# Designing a nanobody against YdcN

The target was the putative HTH-type transcriptional regulator YdcN from Duffyella gerundensis.

Target sequence: MHKLAQYMAAQLRMLRQQRRWSLAEAAERTGVSKAMLGQIERTESSPTVATLWKIATGFNVPFTTFIEPDSLATEPAQPVVHDVNQPISVTQLFPYDSEFNMDMLLIQMAPGSRSDSDPHRPGVVEHIWVVRGVLALKIETRWLRLTQGDTLRFAADVPHSYANAGNTMVQFHDVVLYPDAKS

Starting nanobody, numbered sequentially along the chain: QVQLVESGGGLVQAGGSLRLSCTASGRTSSIFVMAWFRQAPGKERDRVSAIRLSGGSTWYHDSVKGRFTISRDNAKNTVYLQMNSLKPEDTAVYYCAASRVELSNFDLVVDYWGQGTQVTVSS

Backbone model:
């Protein structure tokens, strides 16, 4: 419970109000339970990275919509999203840029940690650059192993998972490109 | 899904040339790498060449370097394999392949295969 939880709650409430969605409608659109969404809005629960992705996908907004834009500028470099039960941290390297439709993230995962993602919306592409450690990436049914200096990009609109395949912290950049929203 | 259609195979004398084409259709915006494989009678399917669709960097098996050239026309969703100085050992069914994954090395994760086109090089 901190400034981050309050910001997430405010953003979720604002997005629901803009779309005139009830919590029940938001639950259907995101695949996150009504109870969990209510807890997030009341700052009673902090979502995992995977849950945040589900919410962002259901509202059709960038992942970092729920991350306060100036967190890096006002404090020492700290993780923006942190899961105390699975030490996975996400740091926003640059604010979301609506002109380029991208997020640029630094992800750190402790040994033994894993994050399973449902497909992102159609057209989302992820670019991975491993800074240190060993990353295992599952795309659909196939595991790929990346070490320091390795790069990979993939169409992220399929199920995928990140796992630390080594004995030390893995650190990688993730640049997420969203499809052009021109209608 | 993505469909791949090869063309340009046939019979040619040793020392001759052929140009293969592979056209992709469907959800082609998710394809990052295309490649040519070949399978000679009684042998495993081997990678011949690959090209990254963004940036155009290429890879060639040692047995074809200097003789084969892979290229792309992104406007037509097509890749080509120009095969020069053909040898009887190049006789095989040639397959187009495509990947939704691009790795920094040219390790290839094949997601889609074409039906193949026969290339026969007579002596």
């Amino acid at each position: 419970m901190h400034k981050l939880a309050q910001y997430m709650a405010a953003q979720l409430r604002m997005l629901r109000q803009q779309r005139r969605w009830s919590l029940a409608e938001a639950a259907e659109r995101t695949g996150v339970s009504k109870a969990m969404l209510g807890q997030i809005e009341r700052t009673e629960s902090s979502p995992t990275v995977a849950t945040l992705w589900k919410i962002a996908t259901g509202f059709n907004v960038p992942f970092t919509t729920f991350i306060e834009p100036d967190s890096l500028a006002t404090e020492p470099a700290q993780p923006v999203v942190h899961d105390v039960n699975q030490p996975i941290s996400v740091t926003q390297l640059f604010p979301y840029d609506s002109e380029f439709n991208m997020d640029m993230l630094l992800i750190q995962m402790a040994p033994g940690s894993r994050s399973d993602s449902d497909p992102h919306r159609p057209g989302v592409v992820e670019h991975i650059w491993v800074v240190r450690g060993v990353l295992a990436l599952k795309i659909e049914t196939r595991w790929l192993r990346l070490t320091q200096g390795d790069t990979l990009r993939f169409a992220a609109d399929v199920p995928h998972s990140y796992a630390n395949a080594g004995n030390t912290m893995v650190q990688f950049h993730d640049v997420v490109l969203y499809p052009d929203a021109k209608s | 899904q993505v469909q791949l259609v090869e063309s340009g195979g046939g019979l040619v004398q040793a020392g001759g040339s052929l140009r293969l084409s592979c056209t992709a259709s469907g959800r082609t915006s998710s394809i990052f790498v295309m490649a040519w494989f070949r399978q000679a009678p009684g042998k495993e399917r081997d990678r011949v060449s690959a090209i990254r669709l963004s940036g155009g960097s290429t890879w060639y098996h040692d047995s074809v370097k200097g003789r084969f050239t892979i290229s792309r026309d992104n406007a037509k969703n097509t890749v080509y394999l120009q095969m020069n100085s053909l040898k009887p050992e190049d006789t095989a069914v040639y397959y187009c392949a495509a990947s939704r994954v691009e790795l920094s090395n040219f390790d290839l994760v094949v997601d889609y295969w074409g039906q193949g086109t026969q290339v026969t090089v007579s002596s």

All structures and outcomes below were computed with a structural model, so they are plausible predictions that no experiment has checked.

## The CDR1 and CDR2 loops

Trial 1 changed the binder's phenylalanine 32 to valine, and the predicted effect was strongly negative. In CDR1, Phe32 had rested against the target's Val125, Arg153, Phe154 and Ala155. With valine there, the nanobody could no longer be placed reliably on the target. A short, branched side chain probably could not cover the surface spanned by the ring.

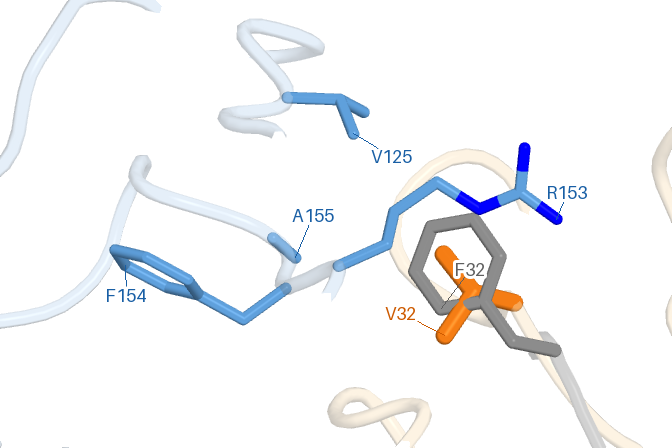
Phenylalanine 32 to valine, with the old side chain in gray, the new one in orange, and target residues Val125, Arg153, Phe154 and Ala155 in blue. In every panel, a dashed line is a polar contact in that particular model; the text counts only contacts that most of the models share.

In trial 2, serine 54 to threonine in CDR2 left predicted binding about the same. Both residues only grazed the target's Arg153, so the added methyl group apparently had little to act on. Elsewhere, binder Ser104 lost a hydrogen bond to the backbone of target Thr151. The replacement was not kept.

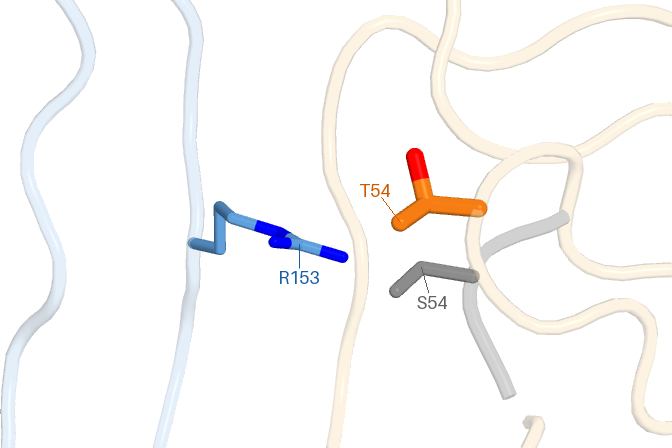
Serine 54 to threonine, beside the target's Arg153.

## The charged residues of CDR3

Trial 3, glutamate 102 to isoleucine, gave a poorer predicted binder than the starting design. Glu102 had lain against the target's Arg153, joined to it by a hydrogen bond between backbones and by a salt bridge. Isoleucine preserved the packing and the backbone bond but had no charge to offer, which probably explained the setback. The binder also lost the salt bridge from Arg100 to target Asp157 and the contact of Val101 with target Ile139.

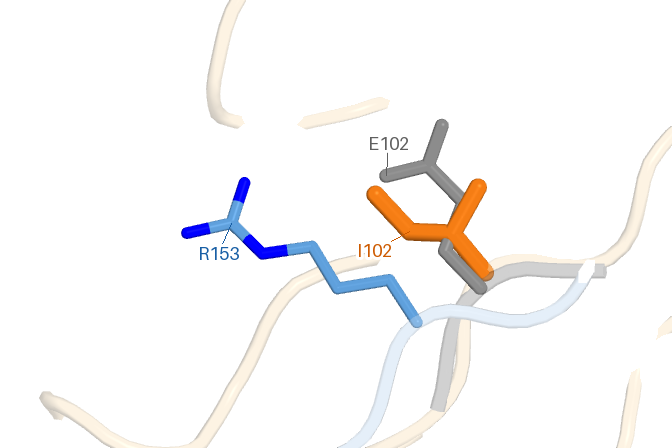
Glutamate 102 to isoleucine, beside the target's Arg153.

Trial 4 changed arginine 100 to tryptophan, and the variant underperformed in silico. The indole packed against the target's Glu140, Ala155 and Val158, and the backbone formed a hydrogen bond with that of Ala155. However, the salt bridge to target Asp157 disappeared, as did a hydrogen bond from binder Ser104 to target Thr151. The added packing seemed not to compensate for these polar interactions.

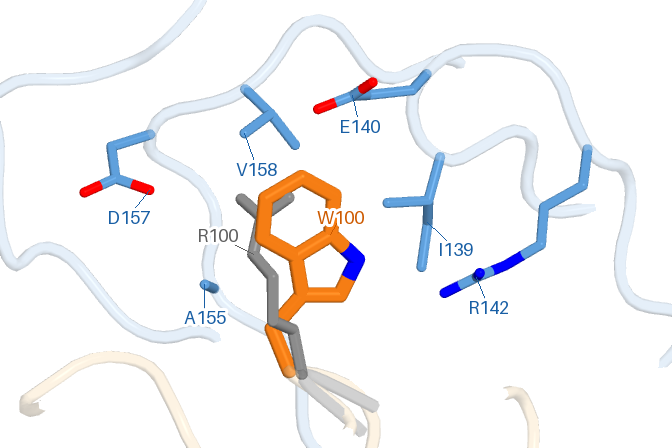
Arginine 100 to tryptophan, among target residues Ile139, Glu140, Arg142, Ala155, Asp157 and Val158.

## The flanking positions in CDR1 and CDR3

In trial 5, serine 30 to phenylalanine came out level in the prediction. This CDR1 serine had only brushed the target's Ala155, whereas the ring reached Gly123 and Val125. The new contact brought no evident advantage, and serine stayed.

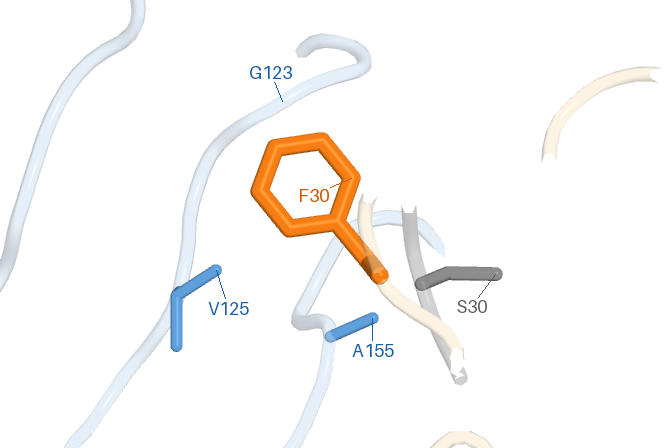
Serine 30 to phenylalanine, near target residues Gly123, Val125 and Ala155.

Trial 6 changed valine 109 to tyrosine in CDR3, with a neutral predicted effect. Both side chains leaned on the target's Arg142 and Leu144, suggesting that the site had room for a ring but that valine already supplied the useful contact. The starting nanobody remained the best design so far.

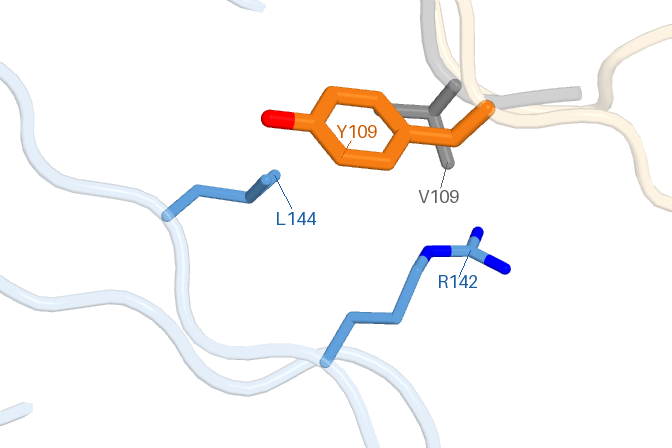
Valine 109 to tyrosine, with target residues Arg142 and Leu144.

Trial 7, serine 30 to threonine, was predicted to improve binding. Threonine settled against the target's Ala155, which serine had scarcely reached. It retained a hydroxyl and added a methyl group, plausibly filling a small gap, whereas the much larger phenylalanine had packed elsewhere. Thr30 was carried forward.

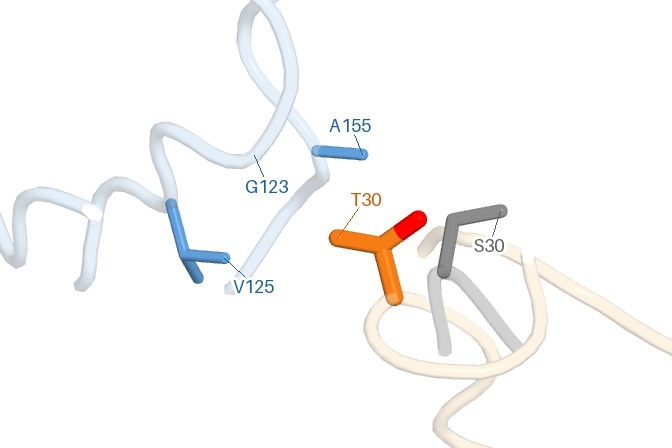
Serine 30 to threonine, near target residues Gly123, Val125 and Ala155.

## Around the target's Leu152, Arg153 and Phe154

Trial 8 changed the binder's glutamate 102 to tyrosine and came out behind the best design so far in the prediction. Like isoleucine, tyrosine kept the backbone hydrogen bond and packing with target Arg153 but gave up the salt bridge. Binder Val101 also lost a contact it had by then made with target Phe154. Aromatic rings can interact favorably with arginine, but here a ring appeared to be no substitute for a negative charge.

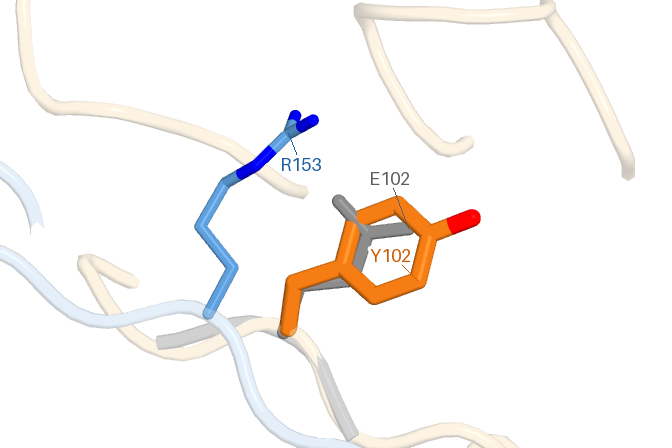
Glutamate 102 to tyrosine, beside the target's Arg153.

Trial 9 combined valine 101 to phenylalanine with leucine 108 to proline, both in CDR3, and the pair was predicted to impair binding. Phe101 met the same hydrophobic target residues as valine had: Ile139, Leu152 and Phe154. Leu108 had lightly touched target Arg142, while proline made no lasting contact. Binder Arg100 also switched its salt bridge from target Asp157 to Glu140. The larger ring or proline's restricted backbone might have shifted the loop, but their effects could not be separated. Neither was kept.

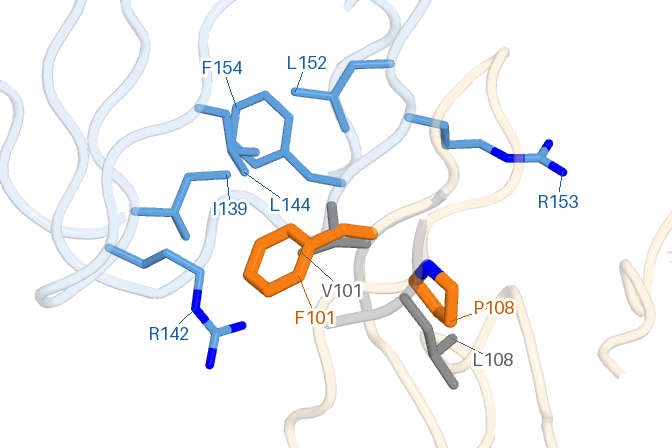
Valine 101 to phenylalanine and leucine 108 to proline, with target residues Ile139, Arg142, Leu144, Leu152, Arg153 and Phe154.

In trial 10, leucine 103 to asparagine produced a better predicted binder. Both versions of this CDR3 residue sat against the target's Leu152, and binder Val101 lost its contact with target Phe154, so the contacts did not explain the gain. A polar amide may have suited a partly exposed position. Asn103 joined Thr30 in the best design so far.

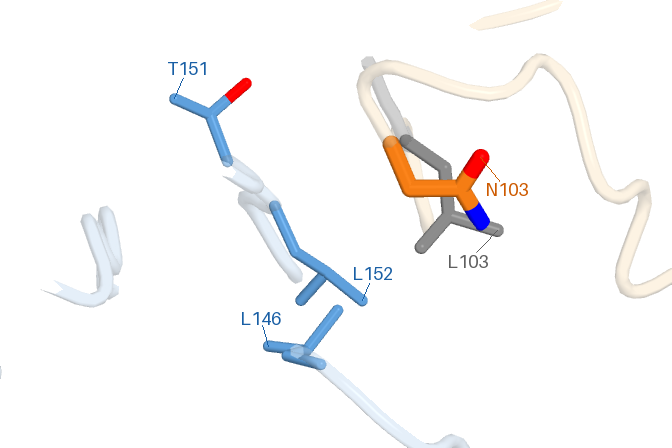
Leucine 103 to asparagine, near target residues Leu146, Thr151 and Leu152.

Trial 11 changed phenylalanine 32 to tyrosine in CDR1, and the predicted effect was negative. The ring still lay against the target's Arg153 and Phe154 but no longer against Val125, although binder Val101 regained its contact with Phe154. Tyrosine differs only by a hydroxyl, which was probably hard to accommodate near the nonpolar Val125. Phenylalanine was retained.

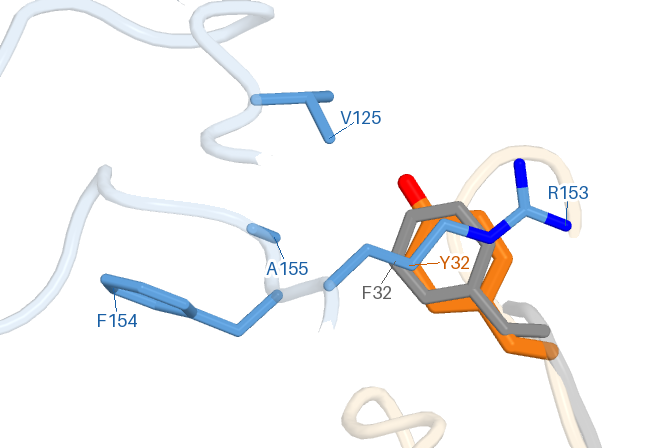
Phenylalanine 32 to tyrosine, with target residues Val125, Arg153, Phe154 and Ala155.

## The middle of CDR3 and position 32 of CDR1

Trial 12 paired phenylalanine 106 to tryptophan with aspartate 107 to isoleucine, and the variant outperformed the best design so far in silico. Position 106 made no persistent target contact before or after, and position 107 went from none to a glancing contact with the target's Leu144. Nearby, binder Asn105 gained a hydrogen bond to target Asp150. The benefit may therefore have been indirect, through the shape of the loop, and neither replacement could be credited alone. Both were carried forward with Thr30 and Asn103.

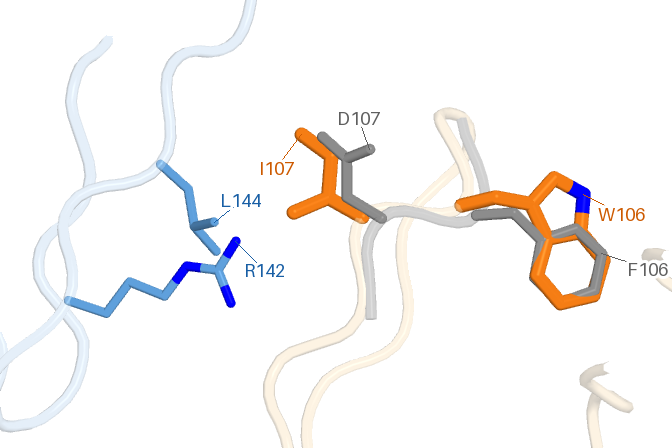
Phenylalanine 106 to tryptophan and aspartate 107 to isoleucine, with target residues Arg142 and Leu144.

Trial 13, phenylalanine 32 to leucine, gave a far poorer predicted binder. Where the ring had covered the target's Val125, Arg153 and Phe154, leucine yielded no dependable arrangement of the complex. Together with the valine and tyrosine variants, this suggested that hydrophobicity alone was insufficient and that the site favored a flat ring without a polar group.

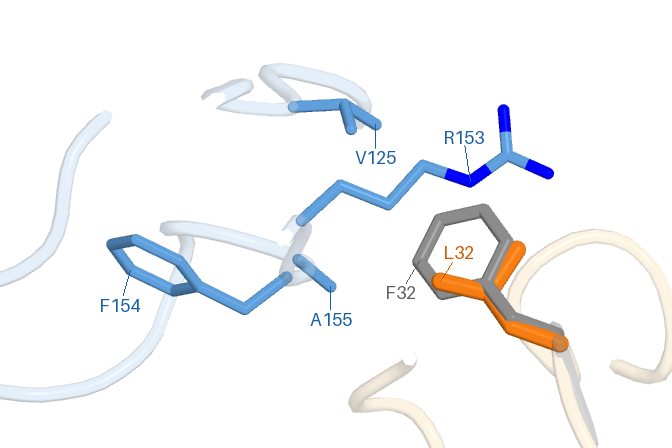
Phenylalanine 32 to leucine, with target residues Val125, Arg153, Phe154 and Ala155.

## Along the target's strands

Trial 14 changed serine 104 to glycine in CDR3 and came out far behind in the prediction. Ser104 had nestled against the target's Thr151 and hydrogen-bonded to its backbone through both main chain and side chain. Glycine kept only a faint contact, and binder Arg27 lost its salt bridge to target Asp157. Glycine can form backbone hydrogen bonds, so their loss here suggested that the serine side chain had helped hold the loop against the strand.

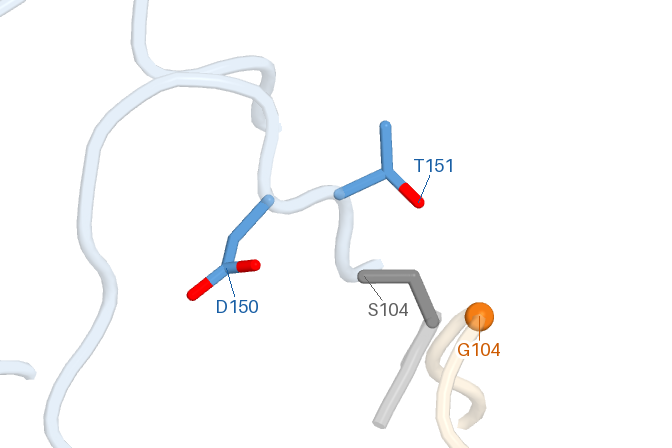
Serine 104 to glycine, beside target residues Asp150 and Thr151.

Trial 15 combined serine 54 to lysine with valine 109 to glycine, which was predicted to impair binding greatly. Lys54, like serine, only skimmed the target's Arg153. Gly109 gave up valine's packing against target Arg142 and Leu144, leaving a slight touch on Arg142. Binder Arg100 lost the packing and backbone hydrogen bond it had by then formed with target Ala155, and Ser104 lost its backbone pairing with target Thr151. New contacts from binder Phe32 to target Ala155 and from Arg100 to target Glu140 did not compensate. Removing valine may have loosened CDR3, but a positive lysine near Arg153 could also have contributed.

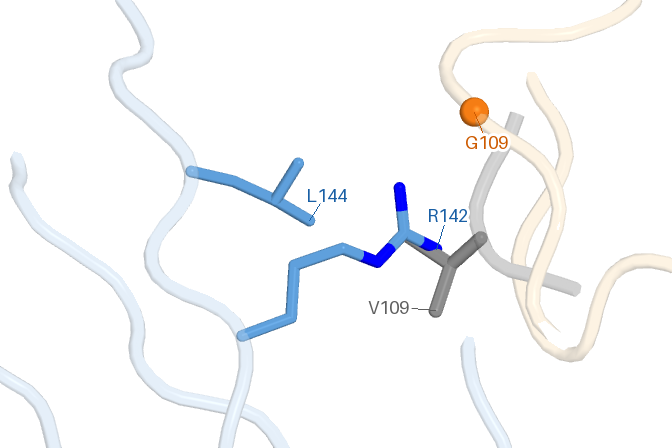
Valine 109 to glycine, with target residues Arg142 and Leu144.

In trial 16, glutamate 102 to glycine had a large negative predicted effect. The backbone hydrogen bond with the target's Arg153 survived, but both the salt bridge and the packing were gone. Isoleucine and tyrosine had kept the packing and suffered less, suggesting that charge and side-chain contact each contributed. Glycine's flexibility may have added to the cost.

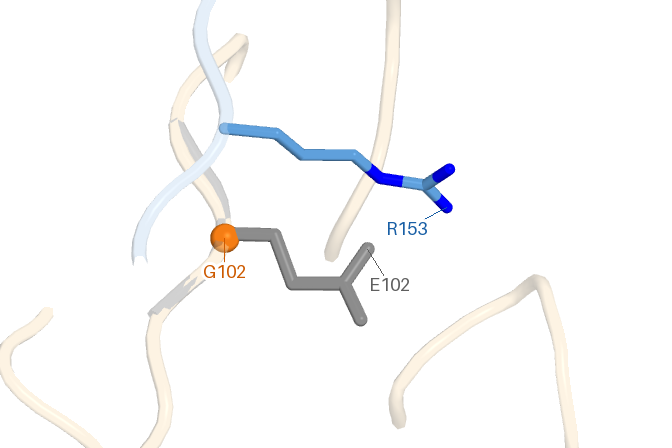
Glutamate 102 to glycine, beside the target's Arg153.

## The whole interface

The best design overall came from trial 12. It carried serine 30 to threonine, leucine 103 to asparagine, phenylalanine 106 to tryptophan and aspartate 107 to isoleucine. It was a far better predicted binder than the starting nanobody, and its interface was modelled with moderate confidence.

Final sequence: QVQLVESGGGLVQAGGSLRLSCTASGRTSTIFVMAWFRQAPGKERDRVSAIRLSGGSTWYHDSVKGRFTISRDNAKNTVYLQMNSLKPEDTAVYYCAASRVENSNWILVVDYWGQGTQVTVSS

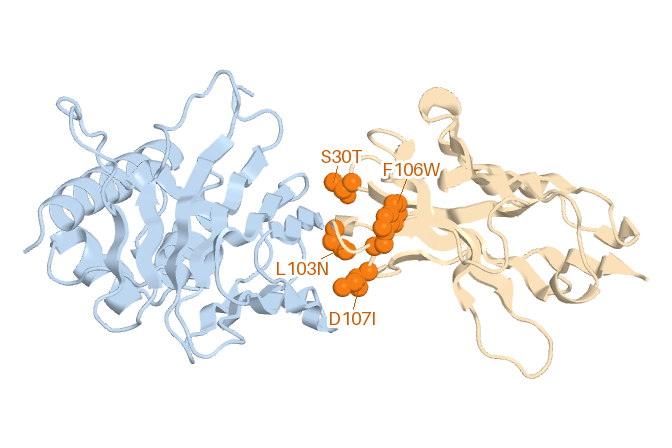
The final complex, with the target in pale blue, the binder in pale orange, and the side chains that differ from the start as orange spheres.

The predictions favored a binder whose CDR3 backbone paired with the target strand running from Asp150 to Ala155, supported by well-matched side chains. These were a positive Arg100 facing target Asp157, a negative Glu102 facing target Arg153, and a small, hydrogen-bonding Ser104 at target Thr151. In CDR1, they favored phenylalanine at position 32, over target Val125, Arg153 and Phe154, and a compact threonine at position 30, against target Ala155.

Around this core, the predictions preferred Asn103 and the combination of Trp106 and Ile107 in the binder, for less certain reasons. Valine sufficed for packing at binder positions 101 and 109, and tyrosine was tolerated at 109. The replacements to avoid were those that removed the ring or added a hydroxyl at position 32, traded the charge at 100 or 102 for bulk, or put glycine where a CDR3 side chain rested on the target.